# Reading a Binding Surface: a Minibinder on a DUF1064 Domain-Containing Protein

The surface to be covered is mixed. On the DUF1064 domain-containing protein from Limosilactobacillus, greasy and aromatic side chains lie close to charged ones, some acidic and some basic. A 73-residue minibinder made of helices lies across it. What does each part of that surface ask of the residue facing it?

Structures and outcomes alike are computed, not measured: they are predictions that rest on how a model rates the interface, and whether any of these designs really binds is unknown.

Target sequence: MNQRRNFNKKIVKYGEKWDSQYELKFFEQFILPNVRPYNSSSKLVCHIHEGFILEHKKPCRGLNVPSEKYTPDFVIYNEDMEMVHVYDVKSSINAKHPAKCATDIAKSKFRRFMTRYDIPVEVVVPRTYDFKMAMISFTKKLPITYHKNINYDIGRYVGQ

Starting binder sequence: DARLEFLGRLAKEFPEELFKAREDEDEELIARIFALQQRVYDDLSEPGAVEEVMRTPEARREFFRRIRRELRQ

A model of the two together, with the target as the first chain:
């Protein structure tokens, strides 16, 4: 009972409802200081809770089948309006199986999103001075990496 | 912090319209939304621009009202 109280609490701040303290911490500590317009030297823009279509609504022999969407916690765009990070914030990453950090349904959405929009999903866990990052992967085992800011190039971590 | 509240709201302003445009597969509208976003962020990146918008609640309300008007064309 008590170990689930934090999961039921939503935080309203910055004009948004946050599913957890971890999303808010990542936003405040690692997103805001590194994006426009707060950082006037940055060329990065952040979107919060942006929805992406994975499958359009279609009937199946008269049955209404609704659209399927994926909503990452944060998307970071460069000055050319290309996505450079797609972040999904978690409280922890399973060190034994980093690539298995999600349910089968979540993994299916990650697969569809990554192939449709051509960008890896980054699972992140904020810490006091940095954050862990595990890139979602289905065939390779990719290591957990550690970052002090969002200015890294994801291409360095997928083997280009 | 009122500046942080402004930034959070700004980061939400375009995603709703982008999702609708994506759902409709409206590539022209997607491009227009990103073009508007680029103009807004370029304007806000000028020295003192954020402070100007933050001077009064009315300035902030007018700022977002203009964005929404332009999103509708």
């Amino acid at each position: 009972m008590n170990q689930r109280r934090n999961f039921n609490k939503k935080i309203v701040k910055y004009g948004e409802k946050w599913d957890s303290q971890y999303e808010l911490k990542f936003f405040e500590q690692f997103i805001l200081p590194n994006v426009r317009p707060y950082n006037s030297s940055s060329k990065l823009v952040c979107h919060i809770h942006e929805g992406f279509i994975l499958e359009h609504k279609k009937p199946c022999r008269g049955l209404n089948v609704p659209s399927e969407k994926y909503t990452p916690d944060f998307v970071i765009y460069n000055e050319d309006m290309e996505m450079v990070h797609v972040y999904d914030v978690k409280s922890s990453i399973n060190a034994k199986h980093p690539a298995k950090c999600a349910t089968d349904i979540a993994k299916s959405k990650f697969r569809r999103f990554m192939t449709r929009y051509d960008i890896p999903v980054e699972v992140v866990v904020p810490r006091t001075y940095d954050f862990k990052m595990a890139m979602i992967s289905f065939t390779k085992k990719l290591p957990i990496t550690y970052h002090k800011n969002i200015n890294y190039d994801i291409g360095r971590y997928v083997g280009q | 912090d009122a500046r942080l509240e402004f930034l959070g709201r700004l980061a939400k302003e375009f995603p709703e319209e982008l999702f609708k445009a994506r759902e409709d597969e409206d590539e022209e509208l997607i491009a227009r939304i990103f073009a508007l976003q680029q103009r807004v962020y370029d304007d806000l990146s000028e020295p003192g621009a954020v402070e100007e918008v933050m001077r009064t609640p009315e300035a902030r309300r007018e700022f977002f009202r203009r964005i929404r008007r332009e999103l509708r064309q």

Three regions of the target matter most. One is the loop with Arg36, Pro37 and Tyr38. Another is the stretch from Val45 to Ile53, which includes His47, Ile48, Glu50, Gly51 and Phe52. The third is the pair Tyr77 and Met81. Lys13, Tyr14 and Glu16 add a charged edge. The binder meets all this mainly with helix 1 and helix 2. Each mutant below is compared with the parent sequence, the best design so far, and replaces it only if it ranks better.

## 1. Residue 37

Problem: Glutamine 37 to glutamate. In helix 2, the binder's Gln37 hydrogen-bonds to the target's His47 and packs against it. What happens when this neutral side chain gains a negative charge?

Solution: The mutation is favored by the calculation, and the mutant becomes the parent sequence. Glu37 keeps the hydrogen bond to His47 and adds packing on the target's Met81, as does the binder's neighboring Gln38. A likely reason is that a negative charge suits histidine, which can carry a positive one.

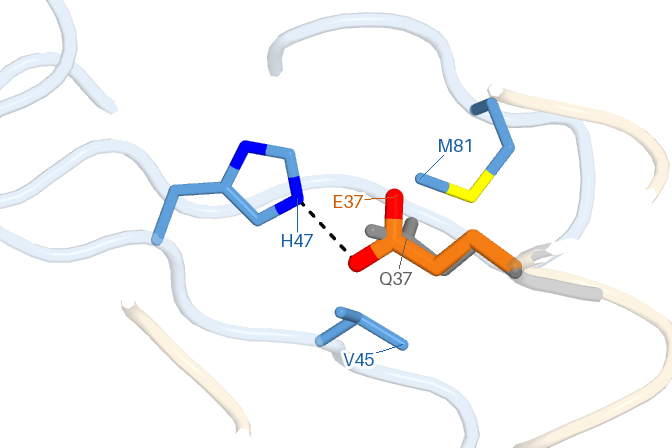
Glutamine 37 to glutamate near the target's Val45, His47 and Met81, with the old side chain gray, the new one orange and the target's residues blue. Here and below, any dashes link polar atoms that lie close in one sampled model; a bond that most other predictions lack is treated as absent in the text.

## 2. Residues 1, 5, 37 and 44

Problem: Aspartate 1 to glutamine, glutamate 5 to aspartate, glutamate 37 to tyrosine and leucine 44 to methionine. Asp1 only grazes the target's Tyr14, while Glu5 packs on it. Glu37 holds His47 and Leu44 packs on Pro37. Can tyrosine do glutamate's work at 37 while the others shift more gently?

Solution: The mutant ranks far worse, and the parent sequence stays. The model finds no placement it trusts, so no new contacts can be read. Tyrosine's lack of negative charge beside His47 may contribute, but the four mutations cannot be separated.

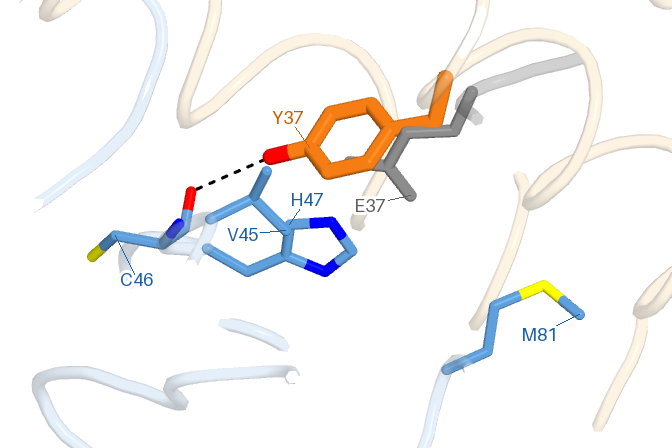
Glutamate 37 to tyrosine, with the target's Val45, Cys46, His47 and Met81.

## 3. Residues 11, 12, 34 and 41

Problem: Alanine 11 to asparagine, lysine 12 to arginine, phenylalanine 34 to arginine and tyrosine 41 to phenylalanine. Ala11 packs on the target's His47 and Ile48, and its backbone bonds to that of Ile48. Lys12 forms a salt bridge with Glu16. Phe34 packs on Tyr77 and Met81. Tyr41 packs on Arg36, Pro37 and Val45, and its backbone bonds to Arg36. How much of this survives?

Solution: Nearly all of it, yet the modelled interface deteriorates and the parent sequence is kept. Asn11 even reaches the target's Phe27 and Cys46, Arg12 keeps the salt bridge, and Phe41 keeps every contact of Tyr41. The contact lists do not explain the loss. One possibility is that a charged Arg34 suits Tyr77 and Met81 less well than an aromatic ring does.

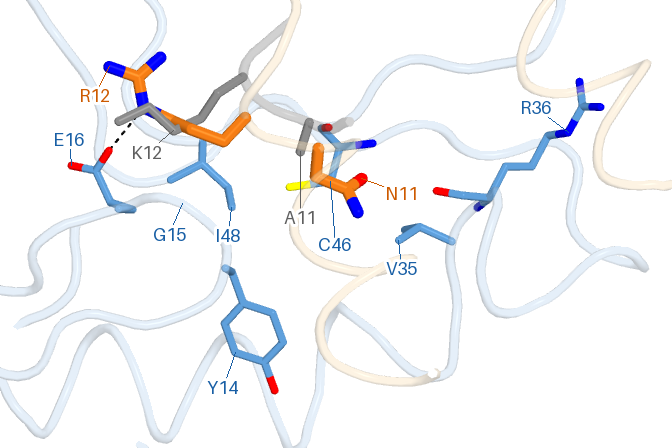
Alanine 11 to asparagine and lysine 12 to arginine, with target residues including Glu16, Arg36, Cys46 and Ile48.

## 4. Residues 37, 38, 45 and 54

Problem: Glutamate 37 to glutamine, glutamine 38 to alanine, serine 45 to alanine and methionine 54 to isoleucine. Glu37 touches the target's His47 and Met81. The side chain of Gln38 bonds to the backbone of Glu79 and packs on Met81. Ser45 bonds to Arg36, and Met54 only brushes Tyr38. Does helix 2 need these polar groups?

Solution: The combination is disfavored by the calculation, so the parent sequence remains. Gln37 still bonds to His47 but no longer packs on Met81. Ala38 and Ile54 have no steady contact with the target, and Ala45 has only a faint one with Arg36. The probable cost is that alanine's side chain cannot form hydrogen bonds, though no single mutation is shown to be responsible.

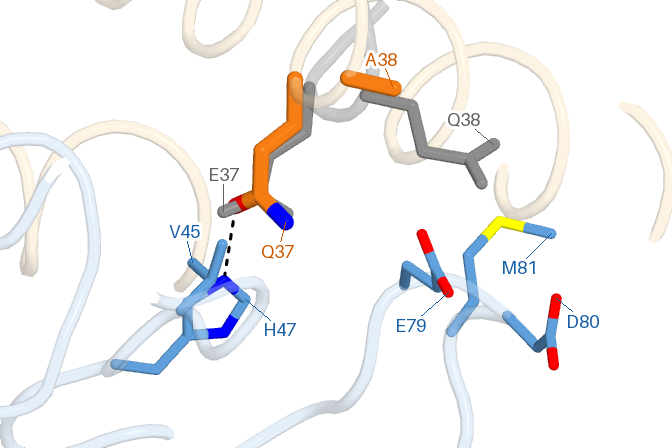
Glutamate 37 to glutamine and glutamine 38 to alanine, with target residues including His47, Glu79 and Met81.

## 5. Residues 18, 19, 34 and 54

Problem: Leucine 18 to glutamine, phenylalanine 19 to tryptophan, phenylalanine 34 to serine and methionine 54 to phenylalanine. Leu18 lightly touches the target's His47 and Glu50. Phe19 packs on Gly51, Ile53 and Lys69, and Phe34 on Tyr77 and Met81. Met54 grazes Tyr38. Can one aromatic grow while another disappears?

Solution: The modelled interaction gets much weaker, and the parent sequence stands. The binder has no dependable position on the target, so its contacts are unknown. Serine is small and polar and cannot replace the packing of Phe34, which may be part of the trouble. The group does not say how large a part.

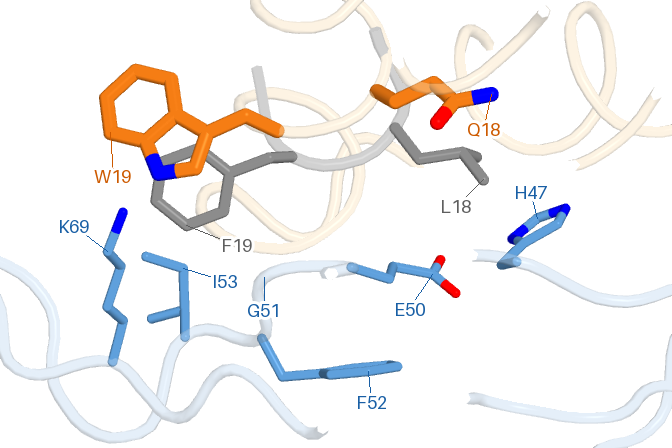
Phenylalanine 19 to tryptophan and leucine 18 to glutamine, laid onto the earlier design's pose, near target residues including His47, Glu50, Gly51 and Lys69.

## 6. Residue 11

Problem: Alanine 11 to aspartate. Ala11 lies in helix 1, packed on the target's His47 and Ile48, with a backbone-to-backbone hydrogen bond to Ile48. Is there room here for a charge?

Solution: The mutation is computed to be unfavorable, and the parent sequence is retained. Asp11 makes only weak contacts, spread over the target's Pro37, Tyr38, Cys46, His47 and Ile48, and the backbone bond is gone. Lys12 next door also loses its packing on Glu16 and Ile48. Placing a charge among mostly nonpolar neighbors is the likely problem, and here the mutation stands alone.

## 7. Residue 44

Problem: Leucine 44 to proline. Leu44 sits well inside helix 2 and packs on the target's Pro37. Proline is also nonpolar, so is it a fair exchange?

Solution: No, the mutant ranks far worse, and the parent sequence holds its place. Pro44 has no steady contact with the target. The binder's Ser45 loses its bond to Arg36, and Arg22, far along the chain, loses its bond to the backbone of Gly51. Proline lacks the backbone hydrogen that a helix normally uses, so a disturbed helix 2 is the natural suspect.

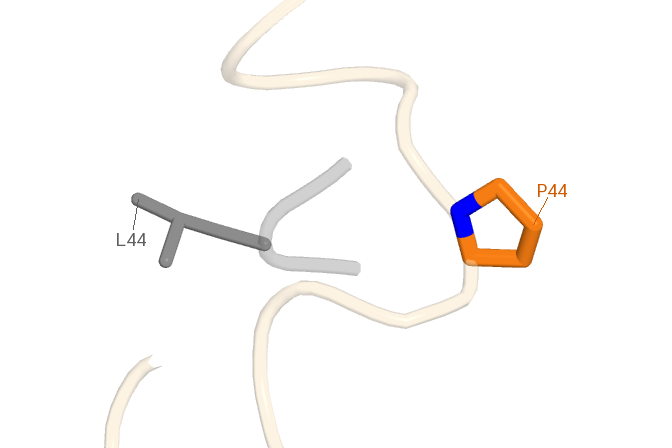
Leucine 44 to proline, with the old binder laid onto the new pose and no target residue close enough to be drawn.

## 8. Residues 1, 15, 18 and 41

Problem: Aspartate 1 to glycine, proline 15 to phenylalanine, leucine 18 to arginine and tyrosine 41 to arginine. Asp1 barely meets the target's Tyr14. Pro15 packs on His47 and Glu50, and Leu18 lightly touches the same pair. Tyr41 covers Arg36, Pro37 and Val45. What does a positive charge do at position 41?

Solution: The modelled interface deteriorates sharply, and the parent sequence is unchanged. No pose is reliable enough to show what the new residues touch. Arg41 would face the target's Arg36, and like charges repel, which may explain part of the result. The other three mutations could matter too.

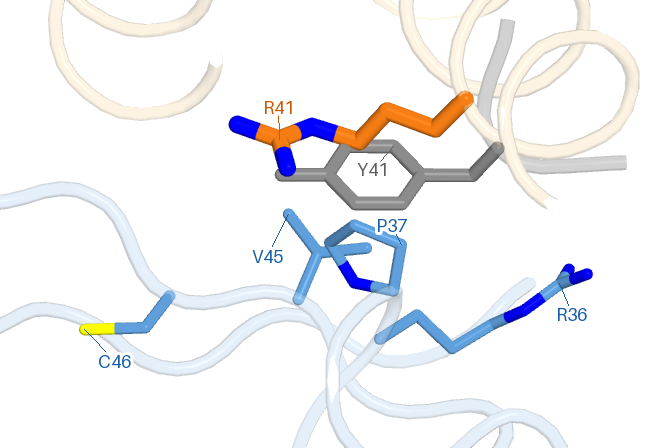
Tyrosine 41 to arginine, with the target's Arg36, Pro37, Val45 and Cys46.

## 9. Residues 15, 22, 23 and 34

Problem: Proline 15 to tyrosine, arginine 22 to phenylalanine, glutamate 23 to leucine and phenylalanine 34 to tyrosine. Pro15 packs on the target's His47 and Glu50. Arg22 forms a salt bridge with Glu50, bonds to the backbone of Gly51 and packs on Phe52. Glu23 packs on Ile53, and Phe34 on Tyr77 and Met81. Can greasier side chains replace the charges?

Solution: This set is strongly disfavored by the calculation, so the parent sequence carries on. The model cannot settle the binder on the target. Phe22 has no charge to pair with Glu50, a plausible source of loss, but three other mutations share the blame.

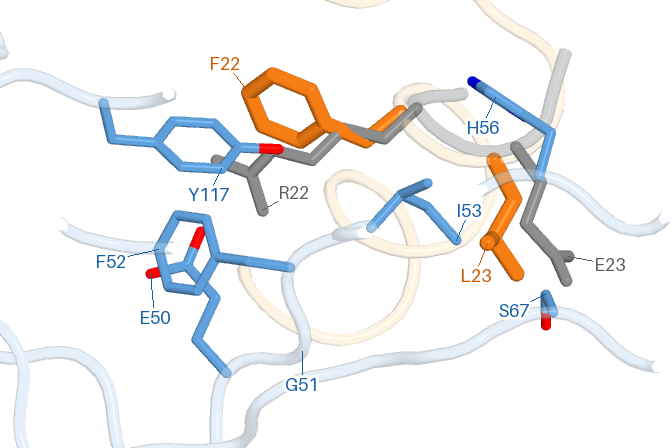
Arginine 22 to phenylalanine and glutamate 23 to leucine, laid onto the earlier design's pose, near target residues including Glu50, Phe52, Ile53 and His56.

## 10. Residues 6, 19, 22 and 41

Problem: Phenylalanine 6 to tryptophan, phenylalanine 19 to methionine, arginine 22 to tyrosine and tyrosine 41 to leucine. Phe6 packs on the target's Tyr38, and Phe19 on Gly51, Ile53 and Lys69. Arg22 holds Glu50, Gly51 and Phe52. Tyr41 packs on Arg36, Pro37 and Val45, with a backbone bond to Arg36. Which contacts can be rebuilt with new shapes?

Solution: Many can, but the mutant is computed to be highly unfavorable, and the parent sequence stays. Met19 keeps the packing of Phe19, and Leu41 keeps that of Tyr41 without the backbone bond. Trp6 finds no steady contact. Tyr22 still packs on Phe52 and adds Tyr117, but it has lost the salt bridge to Glu50. That missing charge is a reasonable suspect, not a proven one.

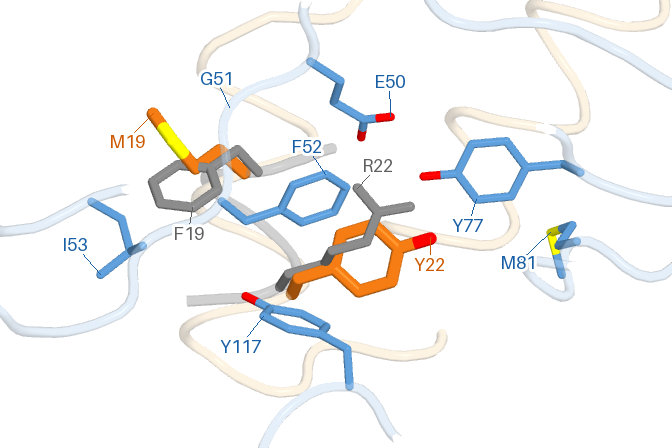
Arginine 22 to tyrosine and phenylalanine 19 to methionine, with the old binder laid onto the new pose, near target residues including Glu50, Gly51, Phe52 and Tyr117.

## 11. Residue 3

Problem: Arginine 3 to lysine. Near the start of helix 1, Arg3 packs on the target's Tyr38. Does the exact basic side chain matter?

Solution: Hardly, since the mutant ranks about level with the parent sequence, which is kept. Lys3 has no steady contact with the target, so the packing on Tyr38 is lost at no clear computed cost. The positive charge is preserved, and this contact probably contributes little.

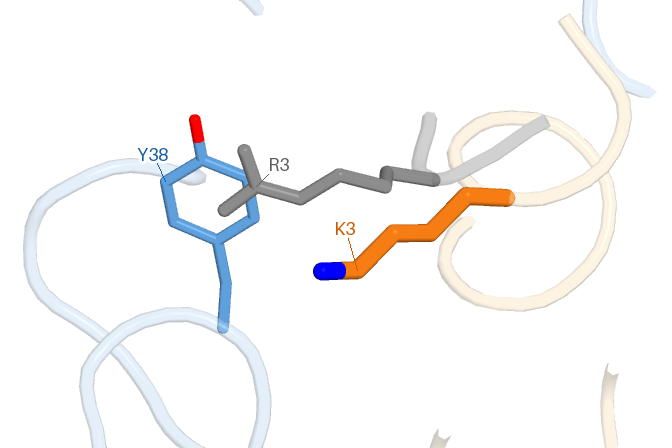
Arginine 3 to lysine, with the target's Tyr38.

## 12. Residues 7, 10, 19 and 22

Problem: Leucine 7 to tyrosine, leucine 10 to isoleucine, phenylalanine 19 to alanine and arginine 22 to phenylalanine. Leu7 packs on the target's Phe27, Leu32, Val35 and Tyr38, while Leu10 barely reaches Pro37. Phe19 packs on Gly51, Ile53 and Lys69, and Arg22 pairs with Glu50. Can helix 1 absorb four changes along its length?

Solution: The modelled interaction gets far weaker, and the parent sequence survives. The binder's position is too uncertain for contacts to be assigned. Glu50 again loses its charged partner, which may weigh on the result, but the group leaves each share unknown.

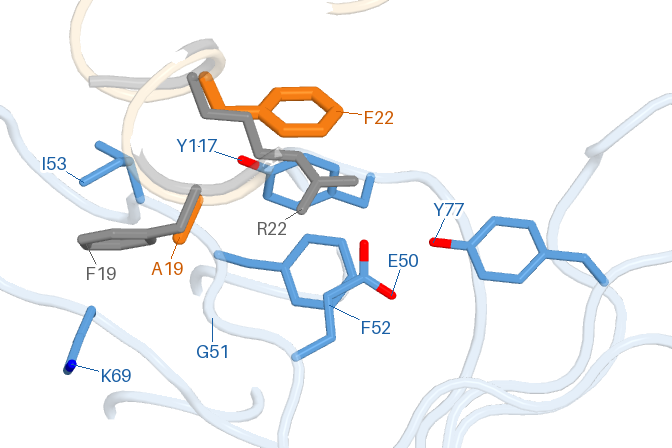
Arginine 22 to phenylalanine and phenylalanine 19 to alanine, laid onto the earlier design's pose, near target residues including Glu50, Gly51, Phe52 and Lys69.

## 13. Residues 7, 10, 25 and 45

Problem: Leucine 7 to glutamine, leucine 10 to histidine, glutamate 25 to tyrosine and serine 45 to proline. Leu7 sits among the target's Phe27, Leu32, Val35 and Tyr38, and Leu10 lightly touches Pro37. In the loop after helix 1, Glu25 bonds to His56 and packs on it. Ser45 bonds to Arg36. Will polar groups do in the greasy spots?

Solution: The mutant falls far behind the parent sequence, which is not replaced. No trustworthy pose emerges. Gln7 would put a polar side chain among nonpolar and aromatic neighbors, a likely handicap, but not one this group can isolate.

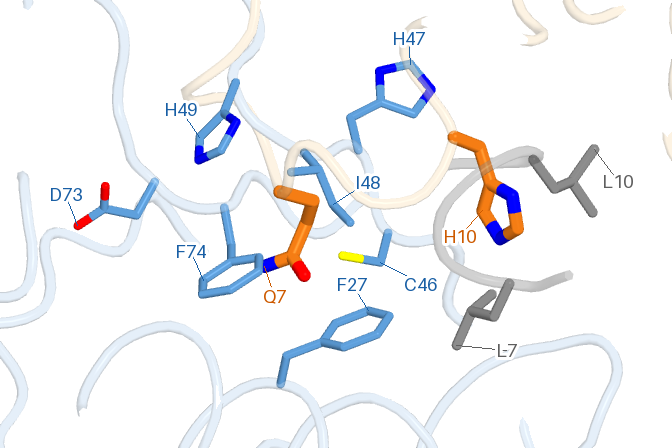
Leucine 7 to glutamine and leucine 10 to histidine, laid onto the earlier design's pose, near target residues including Phe27, Cys46 and Ile48.

## 14. Residues 12, 15, 18 and 25

Problem: Lysine 12 to tyrosine, proline 15 to isoleucine, leucine 18 to alanine and glutamate 25 to tyrosine. Lys12 forms a salt bridge with the target's Glu16 and packs on Ile48. Pro15 packs on His47 and Glu50, which Leu18 only grazes. Glu25 bonds to His56. Is an aromatic ring a fair substitute for lysine's charge?

Solution: The whole set is computed to be very unfavorable, and the parent sequence remains in force. Where the new side chains would lie is unclear. Tyr12 cannot form a salt bridge with Glu16, which may hurt, but the result belongs to all four mutations.

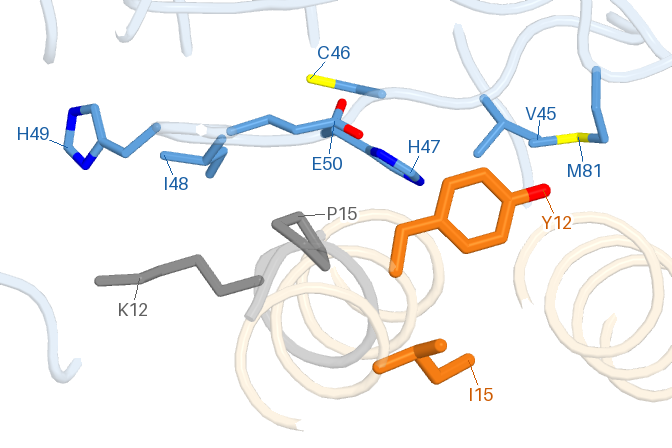
Lysine 12 to tyrosine and proline 15 to isoleucine, laid onto the earlier design's pose, near target residues including His47, Ile48 and Glu50.

## 15. Residue 22

Problem: Arginine 22 to leucine. Arg22 forms a salt bridge with the target's Glu50, its side chain bonds to the backbone of Gly51, and it packs on Phe52. Leucine could still offer a greasy surface to Phe52. Is that enough?

Solution: It is not: this single mutation makes the mutant rank far worse, and the parent sequence stays. The model no longer places the binder with confidence. Leucine can neither pair with Glu50 nor hydrogen-bond to Gly51, and that is the likely reason. With nothing else changed, the loss belongs to position 22.

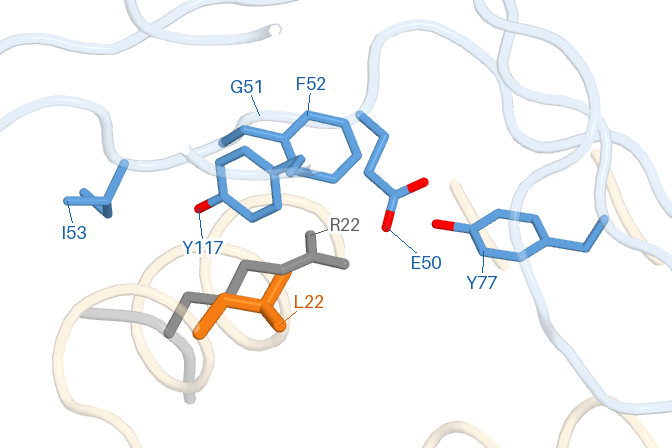
Arginine 22 to leucine, laid onto the earlier design's pose, near target residues including Glu50, Gly51, Phe52 and Tyr117.

## 16. Residues 18, 19, 25 and 31

Problem: Leucine 18 to alanine, phenylalanine 19 to serine, glutamate 25 to glycine and alanine 31 to proline. Leu18 lightly touches the target's His47 and Glu50. Phe19 packs on Gly51, Ile53 and Lys69. Glu25 bonds to His56, and Ala31, early in helix 2, has no steady contact. What follows when three side chains shrink and a proline enters?

Solution: The modelled interface improves, and this mutant becomes the parent sequence. Ser19 now bonds to the backbone of Gly51, while Ala18 and Gly25 keep only faint contacts and Pro31 has none. Elsewhere, Glu5 gains the target's Lys13 and the backbone of Tyr14, and Phe34 gains His47. Ala11 loses its contacts with Ile48. The polar Ser19 may help through its new bond, but credit cannot be divided among the four.

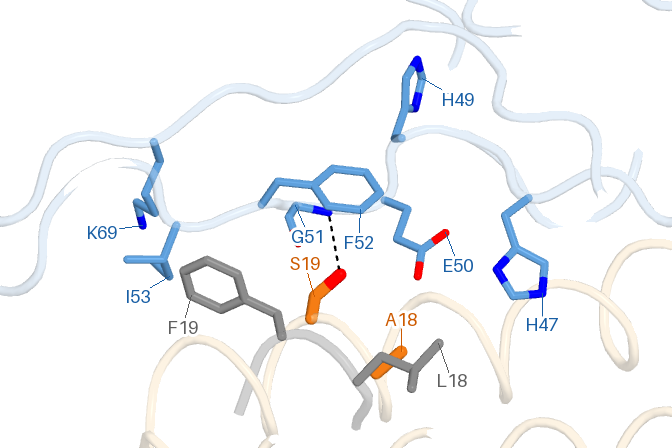
Phenylalanine 19 to serine and leucine 18 to alanine, with target residues including His47, Glu50, Gly51 and Lys69.

## 17. Residues 4, 5, 7 and 11

Problem: Leucine 4 to isoleucine, glutamate 5 to arginine, leucine 7 to phenylalanine and alanine 11 to glycine. Leu4 packs on the target's Tyr14. Glu5 packs on Lys13 and bonds to the backbone of Tyr14. Leu7 packs on Pro37 and Tyr38, which Ala11 barely touches. What if the charge at position 5 is reversed?

Solution: The mutant ranks worse, so the parent sequence is kept. Ile4 and Phe7 hold the old contacts, but Arg5 and Gly11 have no steady ones, and Lys12 loses its salt bridge to Glu16. Arg5 and the target's Lys13 are both positive, which probably works against the swap, though the mutations came together.

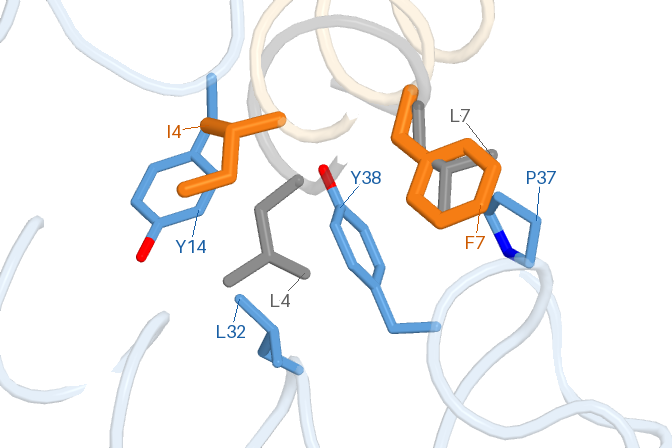
Leucine 7 to phenylalanine and leucine 4 to isoleucine, with the target's Tyr14, Leu32, Pro37 and Tyr38.

## 18. Residue 9

Problem: Arginine 9 to glutamate. On helix 1, Arg9 only brushes the target's Tyr14 and Gly15. Does reversing a charge matter where contact is so slight?

Solution: The calculation sees practically no difference, and the parent sequence stays. Glu9 brushes the same two residues. Lys12 loses its salt bridge to Glu16, yet the ranking hardly moves. Position 9 is probably too marginal to the interface for its charge to count for much.

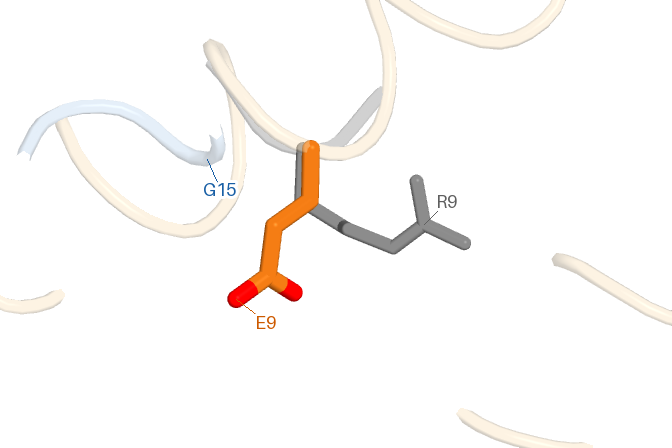
Arginine 9 to glutamate, with the target's Gly15.

## What this target wants from a binder

The overall best is the mutant from problem 16, which also carries glutamate 37 from problem 1. It is predicted to rank far better than the starting design.

Final binder sequence: DARLEFLGRLAKEFPEEASKAREDGDEELIPRIFALEQRVYDDLSEPGAVEEVMRTPEARREFFRRIRRELRQ

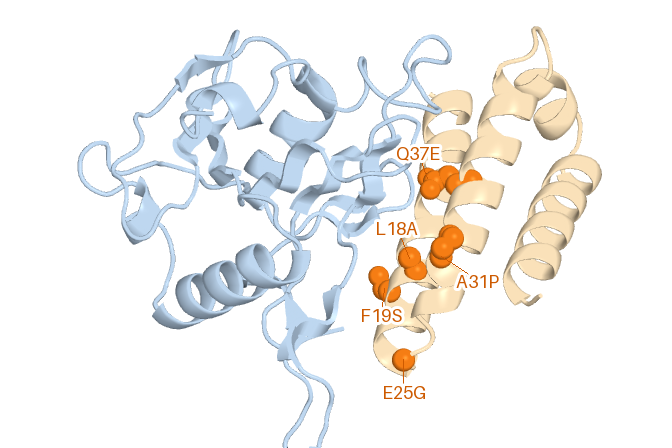
The whole final complex, with the target pale blue, the binder pale orange and the side chains that differ from the start shown as orange spheres.

The clearest lesson is at position 22. The predictions favor an arginine facing the target's Glu50, Gly51 and Phe52: leucine alone is very costly, and phenylalanine and tyrosine appear only in groups that do badly. At position 37, facing His47, glutamate is favored over glutamine.

Other positions carry more doubt, because their mutations came in groups. The predictions are consistent with keeping a leucine at 7 for Pro37 and Tyr38, an acidic residue at 5 near Lys13, an aromatic at 34 for Tyr77 and Met81, and tyrosine 41 over Arg36, Pro37 and Val45. Lysine 12 can pair with Glu16, but losing that salt bridge in problem 18 costs little. Serine 19 comes with a bond to Gly51 in the best design, although its own share is unknown.

As for what to avoid, the predictions speak against aspartate at 11 and proline at 44, each tested alone. They also give reason to be wary of placing positive charges opposite Arg36 or Lys13. Positions 3 and 9 look tolerant of the single changes tried, so effort is better spent where the binder meets Glu50 and His47.